Side-chain replacements in a minibinder against a DUF3223 protein

The surface covered by the starting binder is a patchwork of helices and loops on a DUF3223 domain-containing protein from Nostocaceae. It is rich in lysine and arginine, with aromatic and aliphatic side chains among them. The 91-residue binder meets it mainly through its first two helices.

Target sequence: MMGKPFELGGIYFKTQKELDEYIRKVLEGGERVLEGQELAVIHDLLLLHSDADAKIGTGIKQIEVKRSRQGPHYCFWVVREDSSIEDFSYHKCKYSRDRLIENRRESAYREAIQKQITDYKYVQRKSNQYCDICGTQESIQVDHFQPPFLDLVGDFEGSKSDIPVEFEEAEGTLYSKRFRECDEGYRCAWQMYHKQQGVLRLLCKNHNLRRKRK

Starting binder: HHHHRELTPEEWEEVQLIRDVLEILNELVRNGEITLYEAVDILRMVLKDDGIDLSEDVVQFLKDEDGLDNEEMREIFRRFIRENHHHHHHQ

The predicted pose of the binder on its target:
């Protein structure tokens, strides 16, 4: 499943965004030794780290939130059984090599519905290309509103038994991958699902950006 | 000026995300598991999924001496910036 869910510390995170929100709240709680649920989640998260063995070293004695040495933000630190300490990036826990290779799969899903996106913007919205929040006509982009794109993909995949894992190069497009010819039935099913269930809107740059939406 | 302003906490988070992702992508390129073109596309997908459009200050920080410590990572990032041009006359 694209943007694969995480099950960490007995908690199910359906999307990466749900996990991000949890992690940020743990970090915003300030300097402390993690205990209970927070420890269980971040412990399991550390096990996913791309260099987990090196970070864990002699064994996990405890996990802490402490200030980063490089800036004003908090980060995670593992205290090892030999009392040495090491920080670790939660980004490297979320973005393993396998998970990044799965983003090639995302490219195929987006390639498959690109015509629907351009038709929405340039045909359906031809005479009303404005931000659906503020009405400006500058820097207009198509946005998957509810659900977000990766949730829509996840919902589609949830009913499937033979999800493609191999793709071919997408020539002459924005995307690097597309579904193989042998997976054309799957591609068509996805295109139909997206056409029927996708809810699109237009957003200006200001309302589309993560920093602005928060 | 030759010094960038201090980055906000959110901008620092974006810097750390880019560094960490580029480090893994660079390893995959070095190992022949993905092409440089694929690495650029994957970076774009990561940022698109999070709704991140990098500010000029973050871009400049990542281009400067202390931003990225590896020339291959810098090459992936430079290609990403070129291919993901800002506002443009297209439309």
């Amino acid at each position: 499943m694209m943007g694969k869910p995480f099950e960490l510390g007995g908690i199910y995170f359906k999307t990466q965004k749900e996990l991000d929100e949890y992690i940020r709240k743990v970090l915003e709680g300030g300097e402390r030794v993690l205990e209970g649920q927070e420890l269980a989640v971040i412990h399991d998260l550390l096990l996913l780290h791309s260099d987990a063995d090196a970070k864990i070293g002699t064994g996990i004695k405890q996990i802490e939130v402490k200030r980063s040495r490089q800036g004003p933000h908090y980060c995670f630190w593992v205290v090892r059984e030999d009392s040495s300490i090491e920080d670790f990036s939660y980004h490297k826990c979320k973005y393993s090599r396998d998970r990044l290779i799965e983003n090639r799969r995302e490219s195929a899903y987006r390639e498959a519905i690109q015509k629907q996106i351009t038709d929405y913007k340039y045909v359906q919205r031809k005479s009303n290309q404005y931000c659906d929040i503020c009405g400006t006509q500058e820097s207009i982009q198509v946005d998957h509103f509810q659900p977000p794109f990766l949730d829509l993909v996840g919902d589609f995949e949830g009913s499937k038994s033979d999800i493609p894992v191999e793709f071919e190069e997408a020539e002459g497009t924005l995307y690097s991958k597309r579904f193989r010819e042998c997976d054309e039935g799957y591609r068509c099913a996805w295109q139909m699902y997206h056409k029927q269930q996708g809810v699109l809107r237009l957003l200006c740059k200001n309302h589309n950006l993560r920093r602005k939406r928060k | 000026h030759h010094h960038h302003r201090e980055l906000t906490p959110e901008e620092w988070e974006e810097v750390q995300l880019i560094r960490d992702v580029l480090e893994i992508l660079n390893e995959l390129v070095r190992n022949g598991e993905i092409t440089l073109y694929e690495a650029v596309d994957i970076l774009r997908m990561v940022l698109k999924d999070d709704g991140i459009d990098l500010s000029e200050d973050v871009v400049q920080f990542l281009k400067d001496e202390d931003g990225l410590d590896n020339e291959e990572m810098r090459e992936i990032f430079r290609r990403f910036i070129r291919e993901n041009h800002h506002h443009h006359h297209h439309q």

All structures, and every gain, loss or lack of change described here, are estimated by computation rather than measured. Each variant alters the binder and is compared with the incumbent, the best design so far.

1. Methionine stands in place of Gln16, which hydrogen-bonds to target His73, and glutamate in place of Asp50, which lies near the like-charged target Asp20. The predicted effect is positive, and this variant becomes the incumbent. Met16 only grazes the target. Glu50 remains near that aspartate but forms salt bridges with target Lys94 and Arg210 and a hydrogen bond to Tyr95. Its longer reach may explain the gain, although neither replacement is tested alone.

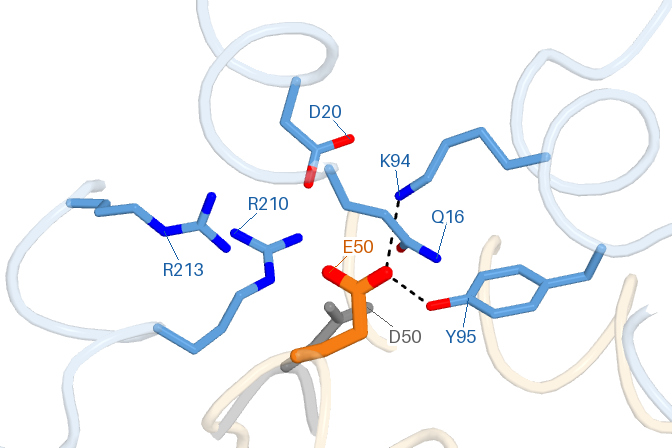
Glutamate (orange) in place of Asp50 (gray), with target residues (blue) including Asp20, Lys94, Tyr95 and Arg210. Throughout, dashed lines are the polar contacts of just the one model drawn; some don't hold up in repeat predictions, and the text doesn't count them.

2. Histidine takes the place of Glu13, now salt-bridged to target Arg210, and valine that of Ile24, which rests on target Arg97 and Leu100. The pair has a positive predicted effect and is carried forward. In a shifted pose, His13 lies against target Arg24 and His91 and hydrogen-bonds to Tyr90, while Val24 keeps the old contacts and adds Lys92. A smaller hydrophobic side chain may let the first helix settle differently, but the credit cannot be divided.

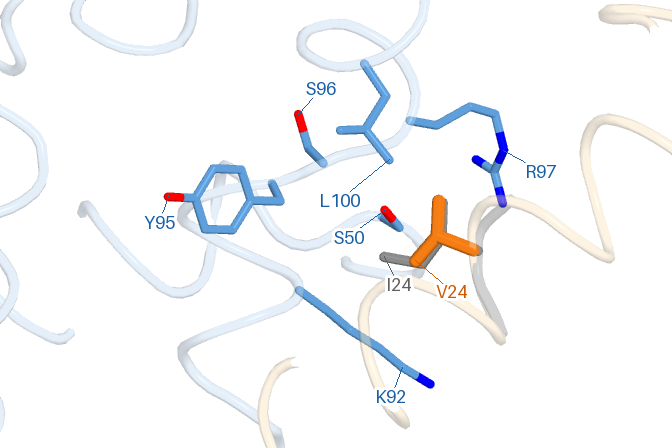
Valine in place of Ile24 near target Lys92, Arg97 and Leu100, with the old binder superposed on the new pose.

3. Glutamate replaces Asn31, which has no steady partner, and isoleucine replaces Val46, which touches target Met2 and Tyr95. Here the predicted effect is strongly negative. Ile46 keeps both contacts, and Glu31 pairs with target Arg97 while binder Glu27 loses its bridge to that residue. The two acids may compete for one arginine, though this hardly explains so large a loss.

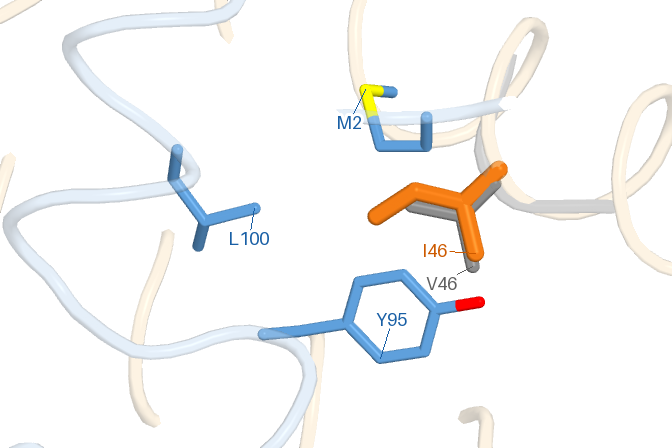
Isoleucine in place of Val46 near target Met2, Tyr95 and Leu100, with the old binder superposed on the new pose.

4. This variant has leucine in place of Val21, which sits on target Tyr95, and histidine in place of Glu33, which skims target Arg97, Ile101 and Arg104. Its predicted effect is negative. The pose moves, Leu21 adds target Leu100, and His33 meets Ile101 and hydrogen-bonds through its backbone to Arg104. Removing an acid from a basic neighbourhood may cost more than the added packing returns.

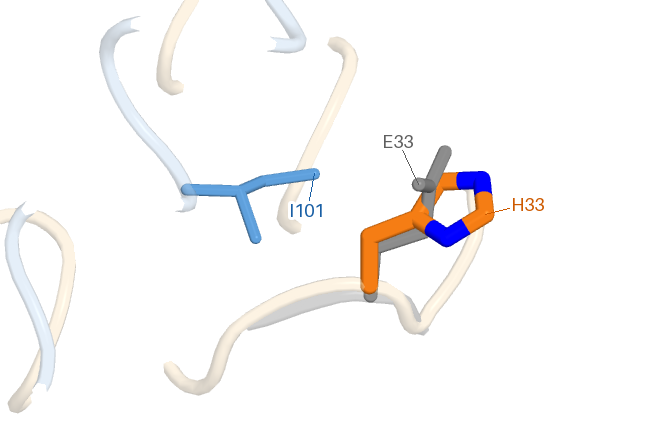
Histidine in place of Glu33 beside target Ile101, with the old binder superposed on the new pose.

5. Histidine is put in place of Arg44, which lacks a stable contact, and leucine in place of Val46, which adjoins target Met2 and Tyr95. The incumbent stays, as the predicted effect is negative. His44 finds no partner, and in the altered pose Leu46 retains only Tyr95. Leucine branches further from the backbone than valine and may fit less well, but the histidine could also contribute.

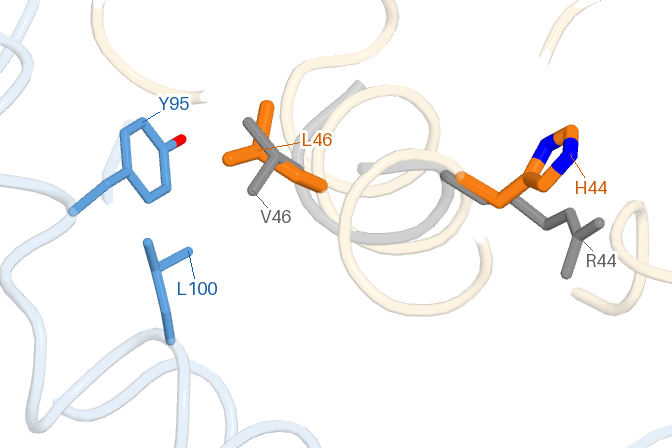
Leucine in place of Val46 and histidine in place of Arg44, with target Tyr95 and Leu100 and the old binder superposed on the new pose.

6. Histidine replaces binder Asp20, which hydrogen-bonds to target Ser89 and lies against His91 and Lys92, and arginine replaces Leu25, which touches target Leu100. A strongly negative effect is predicted. The binder can no longer be placed reliably, so its contacts are unknown. Plausibly, both losing an acid beside a lysine and bringing a charge against a leucine are costly.

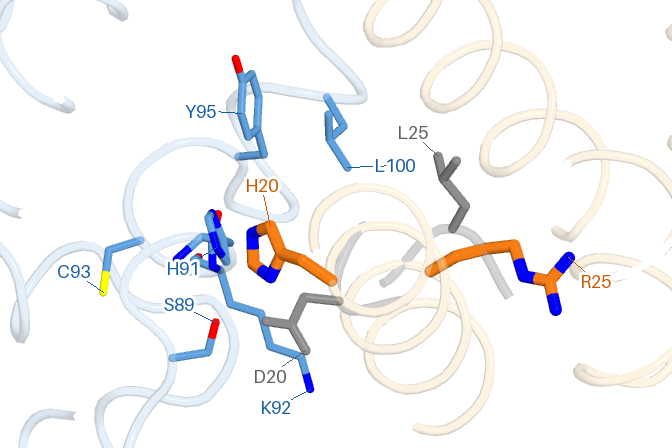
Histidine in place of Asp20 and arginine in place of Leu25 near target Ser89, Lys92 and Leu100, with the variant superposed on the earlier pose.

7. Phenylalanine stands in place of both Glu33, loosely associated with target Arg97, Ile101 and Arg104, and Asp49, which touches target Met2 and hydrogen-bonds to Tyr95 and the Gly3 backbone. The predicted effect proves negative. The pose changes, Phe33 has no steady partner, and Phe49 lies on target Gly3 and Gln16. Two acids are gone, and the rings probably make poor substitutes on this basic surface.

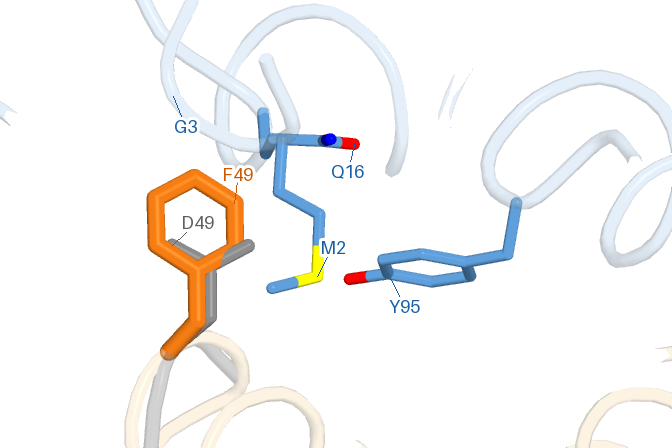
Phenylalanine in place of Asp49 near target Met2, Gly3, Gln16 and Tyr95, with the old binder superposed on the new pose.

8. Leucine takes the place of Met16, which brushes target Gln70 and His91, and glutamate that of Tyr37, currently without a steady contact. The predicted effect is essentially neutral, and the incumbent is retained. The pose shifts and Leu16 meets target His73, while Glu37 stays unengaged. Both positions may be tolerant, unless their effects cancel.

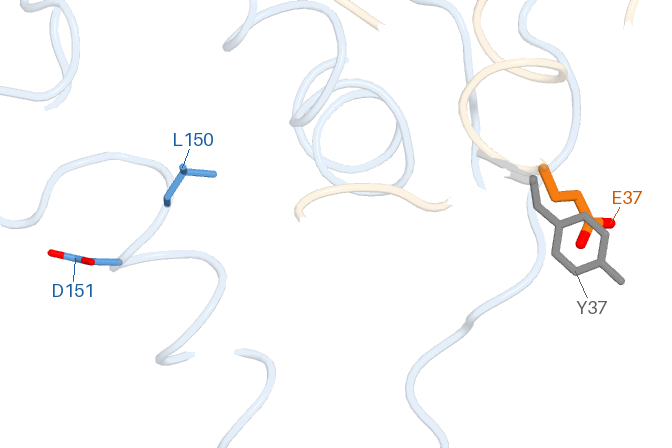
Glutamate in place of Tyr37, with target Leu150 and Asp151.

9. Isoleucine replaces both Pro9, which has no lasting contact, and Val46, which lies against target Met2 and Tyr95. With a positive predicted effect, this becomes the incumbent. Ile46 keeps only Tyr95, and Ile9 rests on target Pro72 and His73. As the pose adjusts, binder Trp12 gains target Gln70 and Gly71, and His13 gains His73. Since Ile46 also appears in the much poorer variant 3, nonpolar packing by Ile9 is the likelier, though unproven, cause.

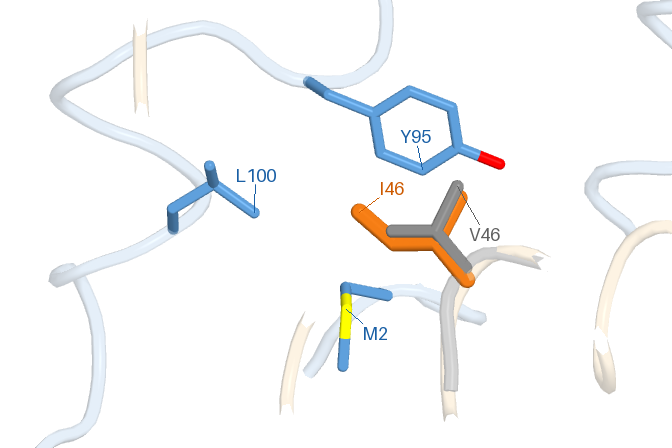
Isoleucine in place of Val46 near target Met2, Tyr95 and Leu100, with the old binder superposed on the new pose.

10. Leucine is put in place of Ile34, which grazes target Ile101 and Ser176, and phenylalanine in place of Asp49, now only lightly touching target Met2 and Gly3. The predicted effect is negative. Leu34 has no steady partner, while Phe49 lies against target Met2, Gly3 and Gln16. The binder moves, and Ile9 loses target Pro72 and His73, suggesting that accommodating the ring disturbs distant packing.

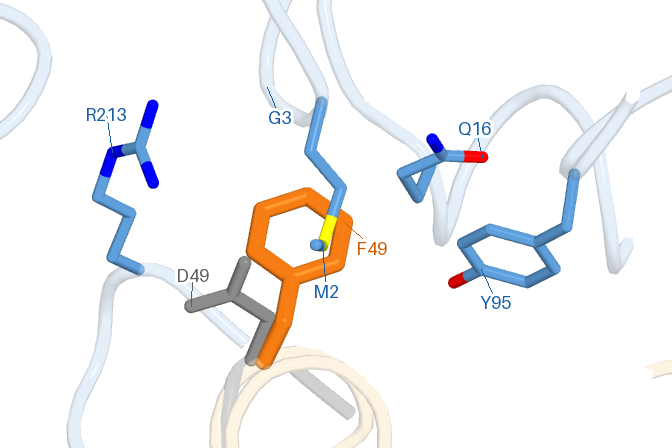
Phenylalanine in place of Asp49 near target Met2, Gly3 and Gln16, with the old binder superposed on the new pose.

11. Phenylalanine in place of Asp49, at the fringe of target Met2 and Gly3, is combined with arginine in place of binder His89, which has no steady contact. The combination is negative in predicted effect. Phe49 takes up the same contacts, and Ile9 again leaves target Pro72 and His73. Arg89 remains unengaged, so the phenylalanine is the more probable cause.

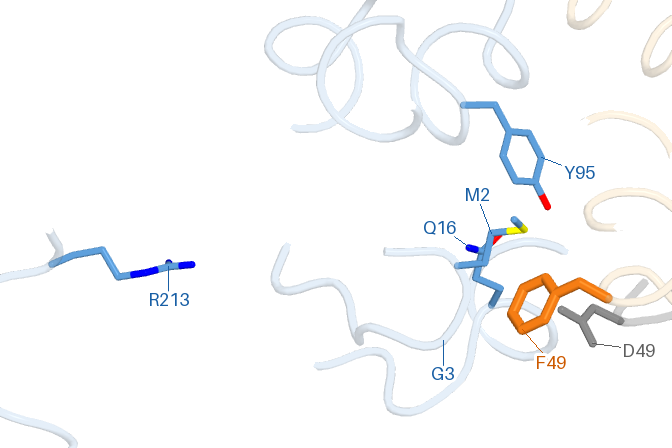
Phenylalanine in place of Asp49, with target Met2, Gly3, Gln16, Tyr95 and Arg213.

12. Glutamate replaces the unpartnered Asn31, and phenylalanine replaces Asp49, which skims target Met2 and Gly3. The prediction is for a negative effect. Glu31 bridges to target Arg97 and Phe49 meets Met2, Gly3 and Gln16, but binder Ile9 and His13 both lose target His73 as the pose moves. The new bridge apparently cannot offset the disturbed packing.

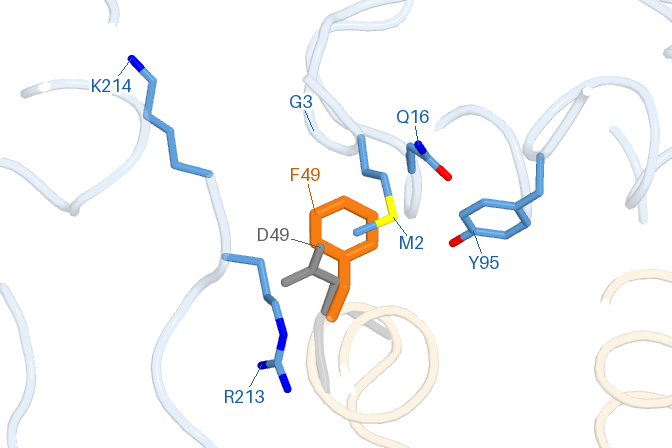
Phenylalanine in place of Asp49 near target Met2, Gly3 and Gln16, with the old binder superposed on the new pose.

13. Glutamate stands in place of Met45, in faint contact with target Glu106, and phenylalanine in place of Asp49, in faint contact with target Met2 and Gly3. The effect is predicted to be negative. Glu45 hydrogen-bonds to target Asn103 and Phe49 settles as before, while Ile9 loses target Pro72 and His73. The recurrence with different companion replacements points to the ring.

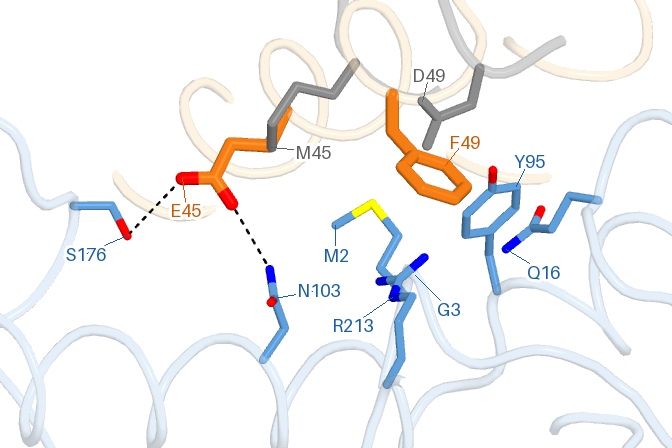
Phenylalanine in place of Asp49 and glutamate in place of Met45, with target Met2, Gly3, Gln16 and Asn103.

14. Alanine takes the place of Ile9, which rests on target Pro72 and His73, and tryptophan that of Glu83, which has no steady partner in the fourth helix. A negative predicted effect follows. In the new pose Trp83 reaches target Leu174, but Ala9 holds no contact and binder His13 loses target His73. A methyl group is probably too short to cover that loop, though the tryptophan may share responsibility.

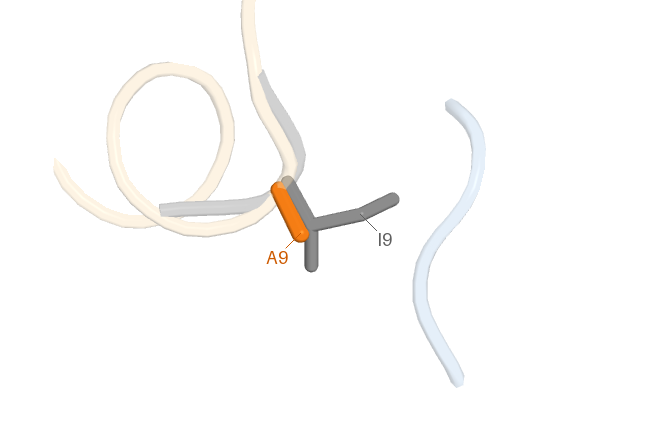
Alanine in place of Ile9, with the old binder superposed on the new pose and no target residue close enough to draw.

15. Arginine replaces both His13, which lies against target Arg24 and His73, and Lys48, which grazes target Lys212 and Arg213. The predicted effect of the pair is negative. Arg13 bridges to target Glu28 but sits beside Arg24, and Arg48 abuts target Arg110. The pose shifts, and binder Ile9 and Trp12 lose target His73. Repulsion between arginines is a likely contributor.

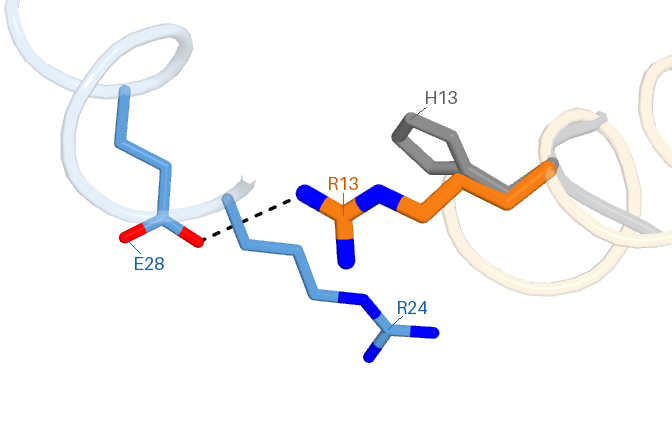
Arginine in place of His13 near target Arg24 and Glu28, with the old binder superposed on the new pose.

The best design overall is variant 9, which carries Ile9, His13, Met16, Val24, Ile46 and Glu50. Its predicted effect relative to the start is strongly positive, and its interface is modelled with confidence.

Final binder: HHHHRELTIEEWHEVMLIRDVLEVLNELVRNGEITLYEAVDILRMILKDEGIDLSEDVVQFLKDEDGLDNEEMREIFRRFIRENHHHHHHQ

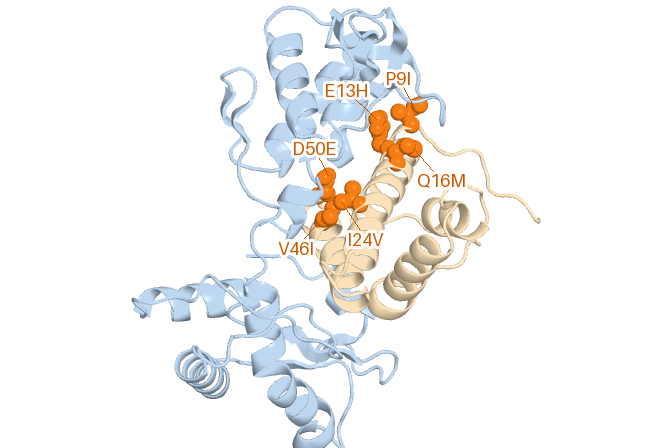
The final complex, with the target pale blue, the binder pale orange and side chains that differ from the start as orange spheres.

The predictions favor a first helix that covers the target loop from Gln70 to His73 with sizeable, uncharged side chains, here Ile9, Trp12, His13 and Met16. Aliphatic residues at binder positions 17, 21 and 46 gather on target Tyr95, and Val24 and Leu28 on target Leu100. Polar contacts, largely from acids, surround this packing: binder Asp20 meets target Ser89 and Lys92, Glu23 meets Lys92, Glu27 meets Arg97, Glu38 meets Ser107 and Ser176, and Glu50 meets Lys94 and Tyr95.

The predictions disfavor phenylalanine at binder position 49 most consistently. With less certainty, because replacements always come in pairs, they also argue against alanine at 9, arginine at 13, 25 or 48, leucine at 21 or 46, glutamate at 31, and removing the acid at 20 or 33. On this surface, a new local contact appears to be worth little when the rest of the interface must give way for it.